# Designing a minibinder for a HicA family toxin

The binder covers a surface where a β-sheet, its loops and a neighbouring helix meet. That surface belongs to a HicA family addiction module toxin from the Terrabacteria group. The 90-residue minibinder faces it with helices 3 and 4.

Target sequence: MPRKYPPLTPDEVVRILRARGFDYDHSRGSHEYYKGTIKGIPRTVTVDVHYGEFDAKMIRFLLDQSGLTREEFYGSTKRTAKKINLRAERYPIPLDEKQG

Starting binder: MSRSDVERALSLAEKIQSVDDFREMVRVVKELIRALYRLRDDDDFRDILIIVENYLKFFGEDPDDAELFIRLMKRFIRDVLEFLRRMARQ

A model of the two together, with the target as the first chain:
Amino acid sequence: MPRKYPPLTPDEVVRILRARGFDYDHSRGSHEYYKGTIKGIPRTVTVDVHYGEFDAKMIRFLLDQSGLTREEFYGSTKRTAKKINLRAERYPIPLDEKQG
Amino acid sequence: MSRSDVERALSLAEKIQSVDDFREMVRVVKELIRALYRLRDDDDFRDILIIVENYLKFFGEDPDDAELFIRLMKRFIRDVLEFLRRMARQ
Repeated sequence: MPRKYPPLTPDEVVRILRARGFDYDHSRGSHEYYKGTIKGIPRTVTVDVHYGEFDAKMIRFLLDQSGLTREEFYGSTKRTAKKINLRAERYPIPLDEKQG
Repeated sequence: MSRSDVERALSLAEKIQSVDDFREMVRVVKELIRALYRLRDDDDFRDILIIVENYLKFFGEDPDDAELFIRLMKRFIRDVLEFLRRMARQ
């Protein structure tokens, strides 16, 4: 059965980013900017915290900004992993690292 | 950093707030990207450039995304306007 990836709220997205080591950098209006390093690459992710839910298409946008796969993104917190029926020994789940 | 490049970026950002046609929004956003590219040595302008490029990449290619693209661009650029106005006054 294919895994379903339900929408996430801005609060859930921010918790994912913080679990992955992103830190709040600054805001402009309702847009918060988070900075971190994923798989050796510096990343900046924007989150409109007044946006409603982020659907599948908006989540793909967030995946590209963050450098996380969809499973890594949802698997960053127990709460969001539970939404996709992912059970792990620890959260965030390990990143899928490439040979460099 | 050229003041005229900042003023051009501001002008395009203000225009975005009144654009309601998908094809026109794509055209104006591409012009904004070119203006922001000339400003990319500044960390803030570089962050804005990357984000606008990603909006265009993800939402500016499929006409079925037109309403979403226009909404997202207006919301993002609305929040960038204060920064652009401040930079234009310096």

All structures and outcomes here come from computation, not experiment. Each mutant is made from, and compared with, the baseline: the best design so far.

## Across the sheet and helix

The first mutant is D47L+R71H+L72S+F83L. Binder Asp47 forms a salt bridge with target Lys35, and Leu72 rests against target Tyr51 and Met58. Arg71 and Phe83 only graze target Tyr51 and Arg28, respectively. With these swaps, predicted binding is sharply down. No reliable complex emerges; losing a charge pair and a hydrophobic contact together may be responsible.

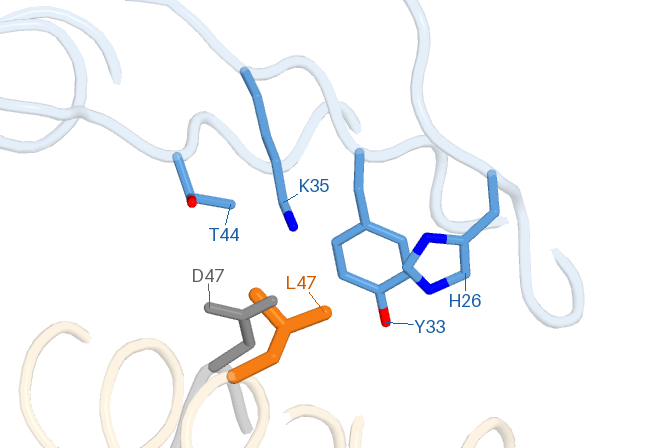
D47L, with the old side chain gray, the new one orange, and target His26, Tyr33, Lys35 and Thr44 blue. Only one of the repeated predictions is pictured each time, with dashes for its possible hydrogen bonds; the discussion ignores those that don't recur across predictions.

Next is F58Y+L72Y+R75Y+D79E. Besides Leu72, it replaces Phe58, which covers target Arg60, Phe61 and Asp64; Arg75, which pairs with target Asp48; and Asp79, which hydrogen-bonds to target Ser30 and His31. The prediction is reduced binding. Tyr58 gains a hydrogen bond to target Asp64, but Tyr75 loses the salt bridge, and Glu79 gives up target His31 and approaches target Asp48, where repulsion may contribute.

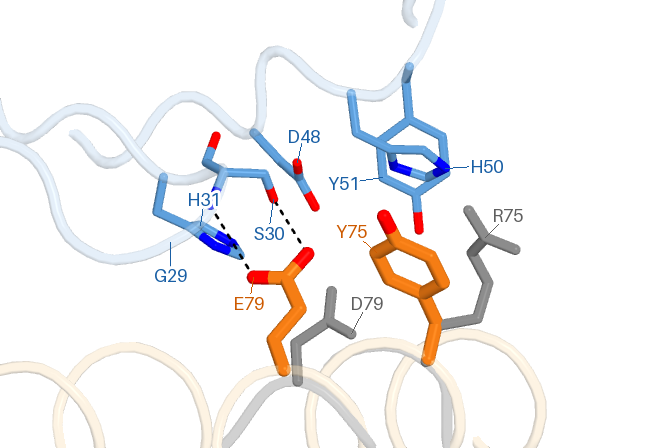
D79E+R75Y near target Ser30, His31, Asp48 and His50, with the old binder overlaid on the new pose.

F58R+F59L+D65N+D79G changes Phe58 and Asp79 again, along with Phe59, which lies on target Lys57 and Phe61, and Asp65, which pairs with that lysine. Compared with the baseline, this mutant shows a large loss of predicted affinity. Its placement is uncertain, plausibly because aromatic packing and polar anchors disappear together.

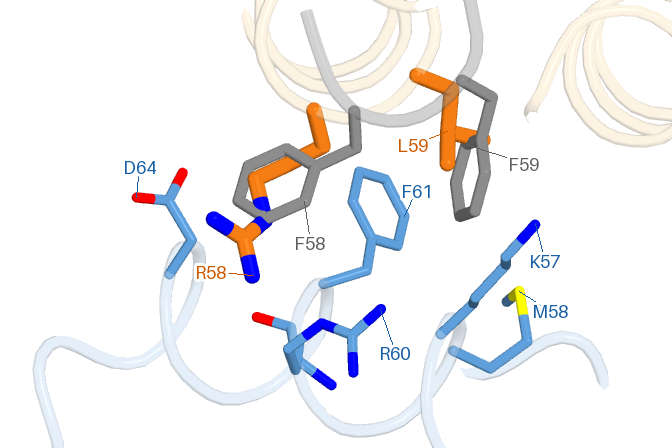
F58R+F59L beside target Lys57, Arg60, Phe61 and Asp64.

F58W+L72F+F76I+D79M revisits three of those sites and adds Phe76, which sits against target His31 and Tyr33. When these swaps are introduced, the modelled complex is much weaker. Trp58 retains only target Asp64, Ile76 hardly reaches target His31, and Met79 makes none of aspartate's hydrogen bonds. Any of these losses could matter.

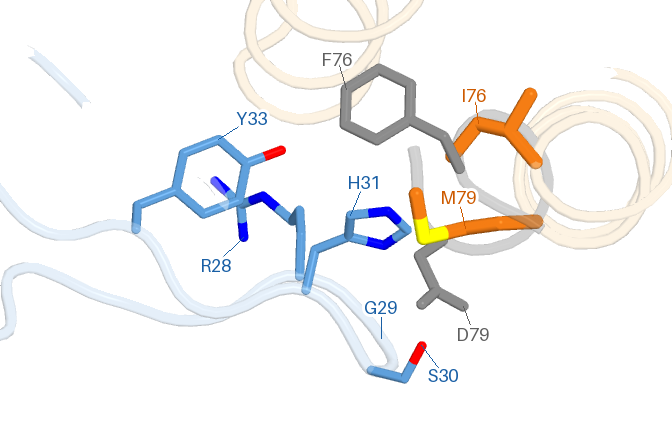
D79M+F76I beside target Arg28, Ser30, His31 and Tyr33.

D47Y+R75Y+R78T+F83S replaces the salt-bridge partners of target Lys35 and Asp48, an arginine bonded to target Ser30, and a ring grazing target Arg28. If these swaps are made, the binder is expected to bind far worse. No dependable pose results, so blaming the missing polar contacts remains an inference.

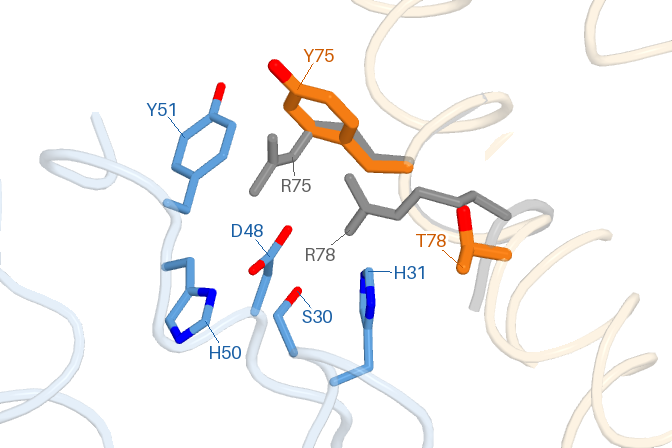
R75Y+R78T overlaid on the earlier pose, near target Ser30, His31 and Asp48.

## Around the target's aromatic rings

Y55W enlarges a binder ring that leans on target Phe61. Predicted affinity decreases relative to the baseline. Tryptophan keeps that contact, but binder Lys57 loses its salt bridge to target Asp64, suggesting that the bulkier ring shifts helix 3.

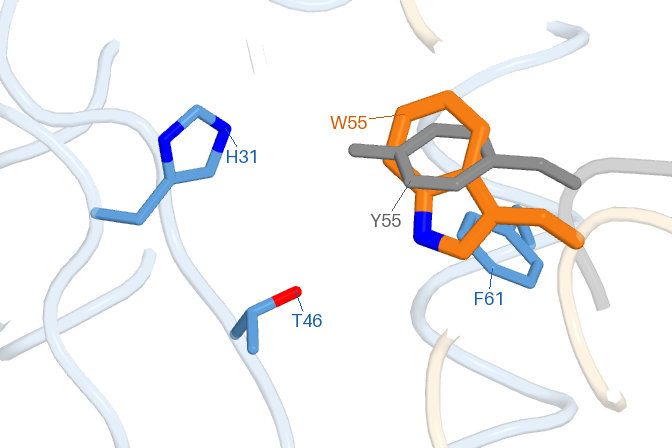
Y55W with target His31, Thr46 and Phe61.

F76Y adds a hydroxyl to the ring lying against target His31 and Tyr33. Predicted binding is up, and this mutant becomes the baseline. Tyr76 stays against target His31, while binder Asp47 trades target Lys35 for His26 and Arg28. A more polar ring may suit this partly polar patch, but contacts are both gained and lost, and they do not clearly explain the improvement.

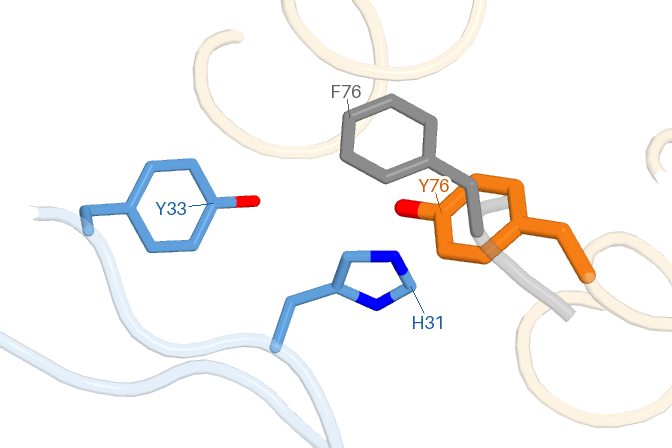
F76Y with target His31 and Tyr33.

S11E+I51T+N54Q+Y76F includes the reverse swap. Binder Ser11 has no steady target contact, Ile51 touches target His31, Tyr33 and Thr46, and Asn54 touches target Phe61. The computed verdict is reduced binding. Thr51 and Gln54 form hydrogen bonds to target Thr46 and Gln65, respectively, yet these may not repay the loss of the Tyr76 hydroxyl.

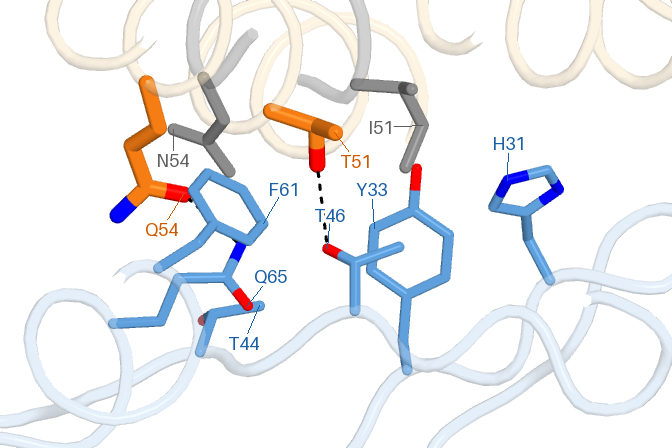
I51T+N54Q with target Tyr33, Thr46, Phe61 and Gln65.

D43K+I51T+L68M+V80E repeats the Ile51 swap in new company. Binder Asp43 grazes target Arg28, Leu68 touches target Lys57, and Val80 has no steady target partner. Compared with the baseline, the mutant shows a gain in predicted affinity, so all four swaps are carried forward alongside F76Y.

Glu80 now forms a salt bridge with target Arg28 and hydrogen-bonds to target Tyr33, which also bonds to binder Tyr76. Lys43 pairs with target Asp25, Met68 extends to target Met58, Thr51 touches target Thr46, and Asp47 regains target Lys35. Better charge matching is a likely contributor, although no swap is isolated here.

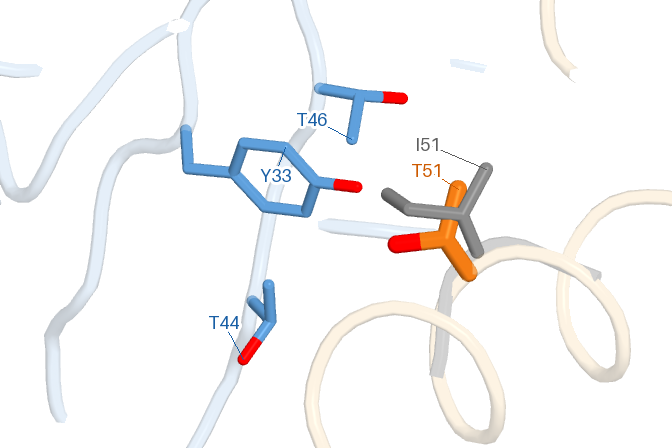
I51T near target Tyr33, Thr44 and Thr46, with the old binder overlaid on the new pose.

## The target's Arg28 loop and adjoining strands

D47Q+D65E+Y76T+D79N alters the partners of target Lys35 and Lys57, the ring bonded to target Tyr33, and the aspartate holding target Ser30 and His31. With these swaps introduced, the predicted complex is far weaker. The binder cannot be placed with confidence, perhaps because two charges and an aromatic contact vanish at once.

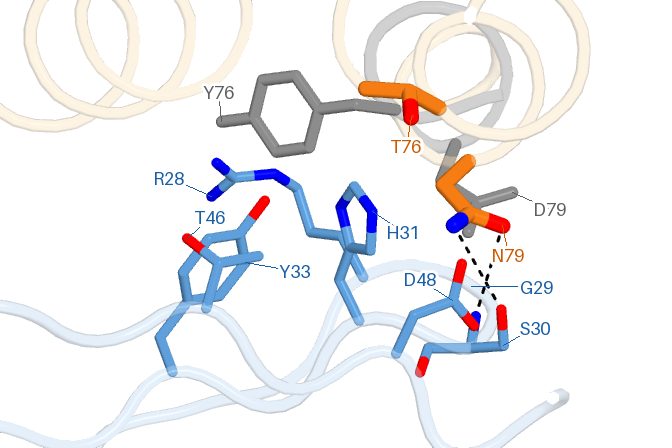
D79N+Y76T with target Arg28, Ser30, His31 and Tyr33.

E80K reverses the charge of the residue engaging target Arg28 and Tyr33. If this swap is made, the binder is predicted to bind much worse. No trustworthy pose remains. Lysine would put a positive charge beside the target arginine, which supports the idea that the Glu80 salt bridge matters.

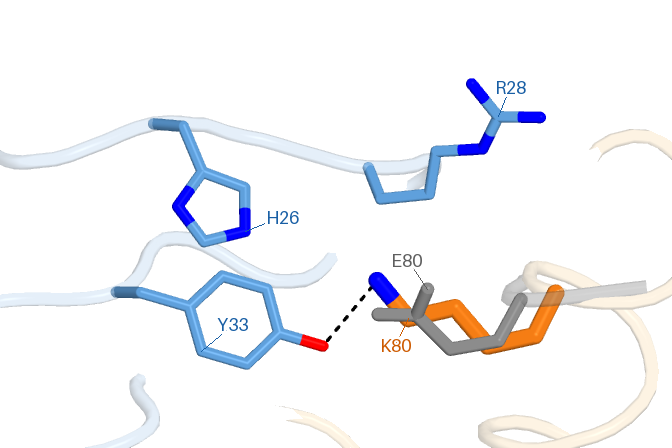
E80K with target His26, Arg28 and Tyr33.

D47Y replaces an aspartate that pairs with target Lys35 and touches target His26 and Tyr33, but also sits near the like-charged target Asp25. Computed affinity decreases steeply from the baseline. Tyr47 hydrogen-bonds to that aspartate and spreads over the sheet, yet the salt bridge is gone, and binder Asp79 loses a bond to target Ser30. Broader contact apparently cannot replace a small, well-placed charge.

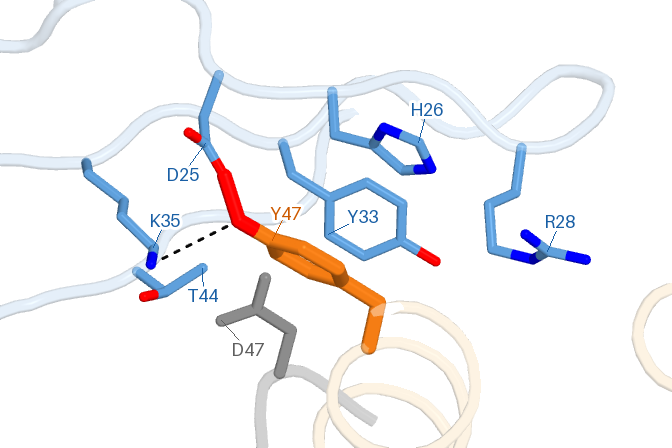
D47Y with target Asp25, His26, Tyr33, Lys35 and Thr44.

D79L replaces the aspartate that lies on target Arg28 and Gly29 and bonds to target His31 and to Ser30, including its backbone. Predicted binding is far down. Leu79 merely brushes that serine. Leucine is similar in size but its side chain cannot hydrogen-bond, so this loop probably needs the polar group.

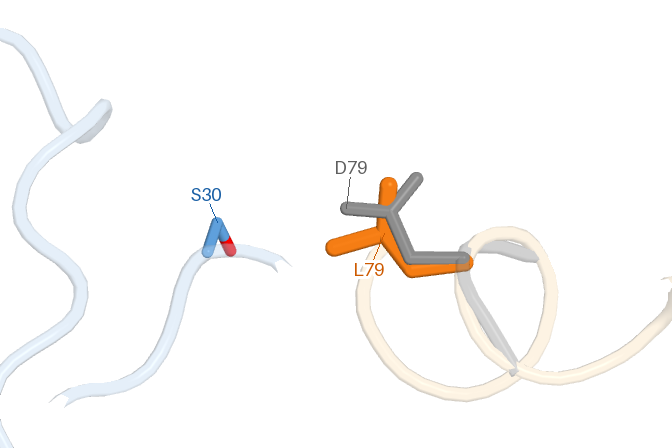
D79L near target Ser30, with the old binder overlaid on the new pose.

D44M+Y76E+D79E+E80H replaces both acids paired with target Arg28, the ring on target His31 and Tyr33, and the loop-binding Asp79. The prediction is greatly reduced binding. Met44 and His80 still touch the arginine, without salt bridges, while Glu76 and Glu79 scarcely reach the target. Negative charge seems useful only with the proper position and reach.

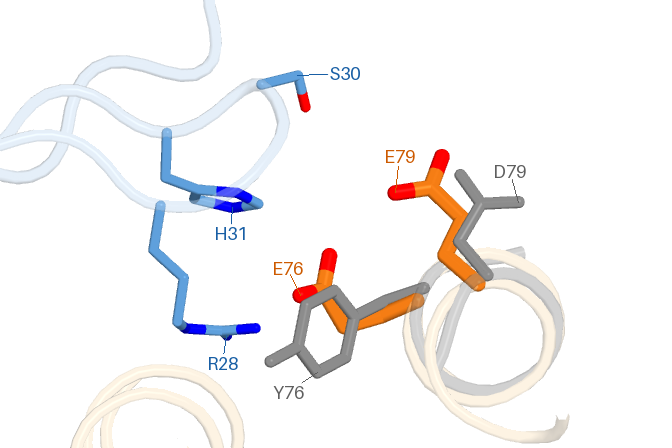
D79E+Y76E near target Arg28, Ser30 and His31, with the old binder overlaid on the new pose.

## From the loop to the target helix

D44Y+F58W+D65Q+D79N changes the partners of target Arg28 and Lys57, the ring spanning the target helix, and the aspartate at target Ser30. Against the baseline, this mutant shows a large loss of modelled affinity. No convincing complex forms. Removing three acids from a binder facing basic residues is a plausible cause.

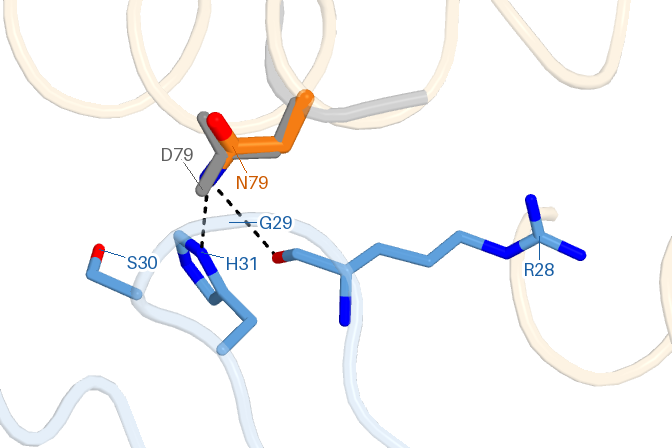
D79N with target Arg28, Gly29, Ser30 and His31.

I50S+F58L+R71E+D79F alters Phe58 and Asp79 together with Ile50 and Arg71, which graze target Thr44 and Tyr51, respectively. When these swaps are introduced, the computed complex is much weaker. Leu58 keeps only target Phe61, and Phe79 rests on target Gly29 without hydrogen bonds. The result fits that of D79L, though reduced packing at binder position 58 may add to it.

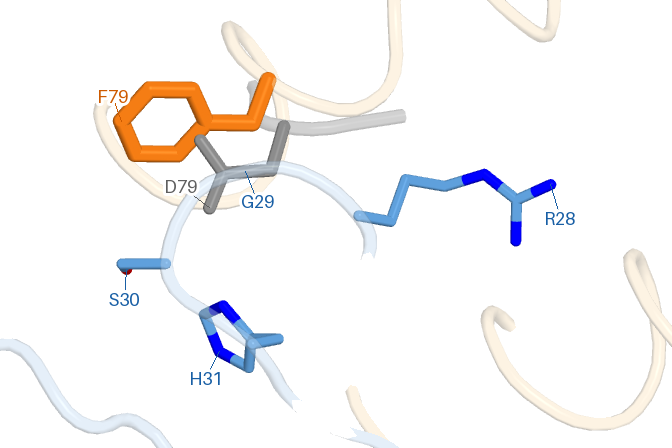
D79F with target Arg28, Gly29, Ser30 and His31.

F83Y adds a hydroxyl to a ring that now lies against target Arg28. If this swap is made, the binder is expected to bind worse. Tyr83 keeps the same partner, so the contacts do not explain the decline.

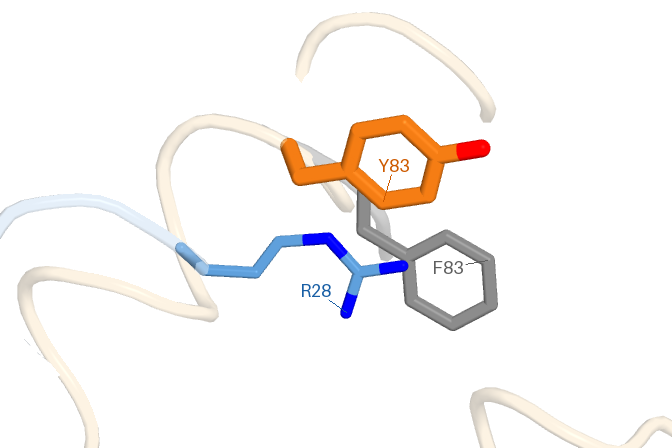
F83Y with target Arg28.

F59S+R71M+L72F+E80D replaces the ring on target Lys57 and Phe61, two residues now grazing target Tyr51 and Met58, and the glutamate linking target Arg28 and Tyr33. Predicted affinity decreases relative to the baseline. Met71 and Phe72 both settle against target Tyr51, but Ser59 loses steady contact, and Asp80 keeps the salt bridge without the hydrogen bond. Those losses may outweigh the added packing.

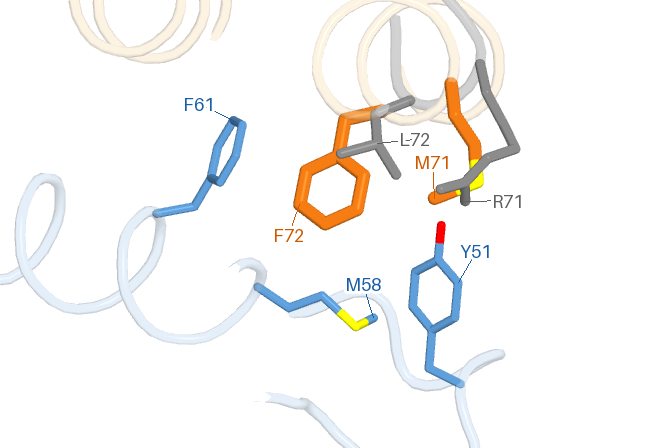
L72F+R71M with target Tyr51, Met58 and Phe61.

## The whole interface

The best design carries D43K+I51T+L68M+F76Y+V80E. It is predicted to bind far better than the start, and its interface is modelled with confidence.

Final binder: MSRSDVERALSLAEKIQSVDDFREMVRVVKELIRALYRLRDDKDFRDILITVENYLKFFGEDPDDAEMFIRLMKRYIRDELEFLRRMARQ

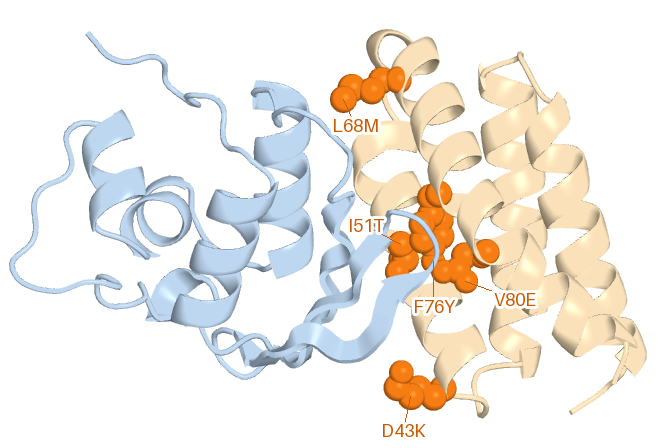
The final complex, with the target pale blue, the binder pale orange, and side chains that differ from the start as orange spheres.

The predictions favor carefully placed acids on the binder: Asp79 to hydrogen-bond with target Ser30 and His31, Glu80 to reach target Arg28 and Tyr33, and Asp47 to pair with target Lys35. Single swaps support all three, as well as tyrosine over phenylalanine at binder position 76.

Combined swaps suggest, less firmly, keeping binder Phe58 and Phe59 against the target helix, and binder Asp44, Asp65 and Arg75 paired with target Arg28, Lys57 and Asp48, respectively. Binder Lys43, Thr51 and Met68 belong to the best design, but their individual worth is unknown.

On the binder, the predictions argue against a positive charge at 80, a hydrophobic residue at 79, and a bulky ring at 47. They also disfavor enlarging Tyr55 to tryptophan or Phe83 to tyrosine. Extra packing does not appear worth the loss of a well-placed salt bridge or hydrogen bond on this surface.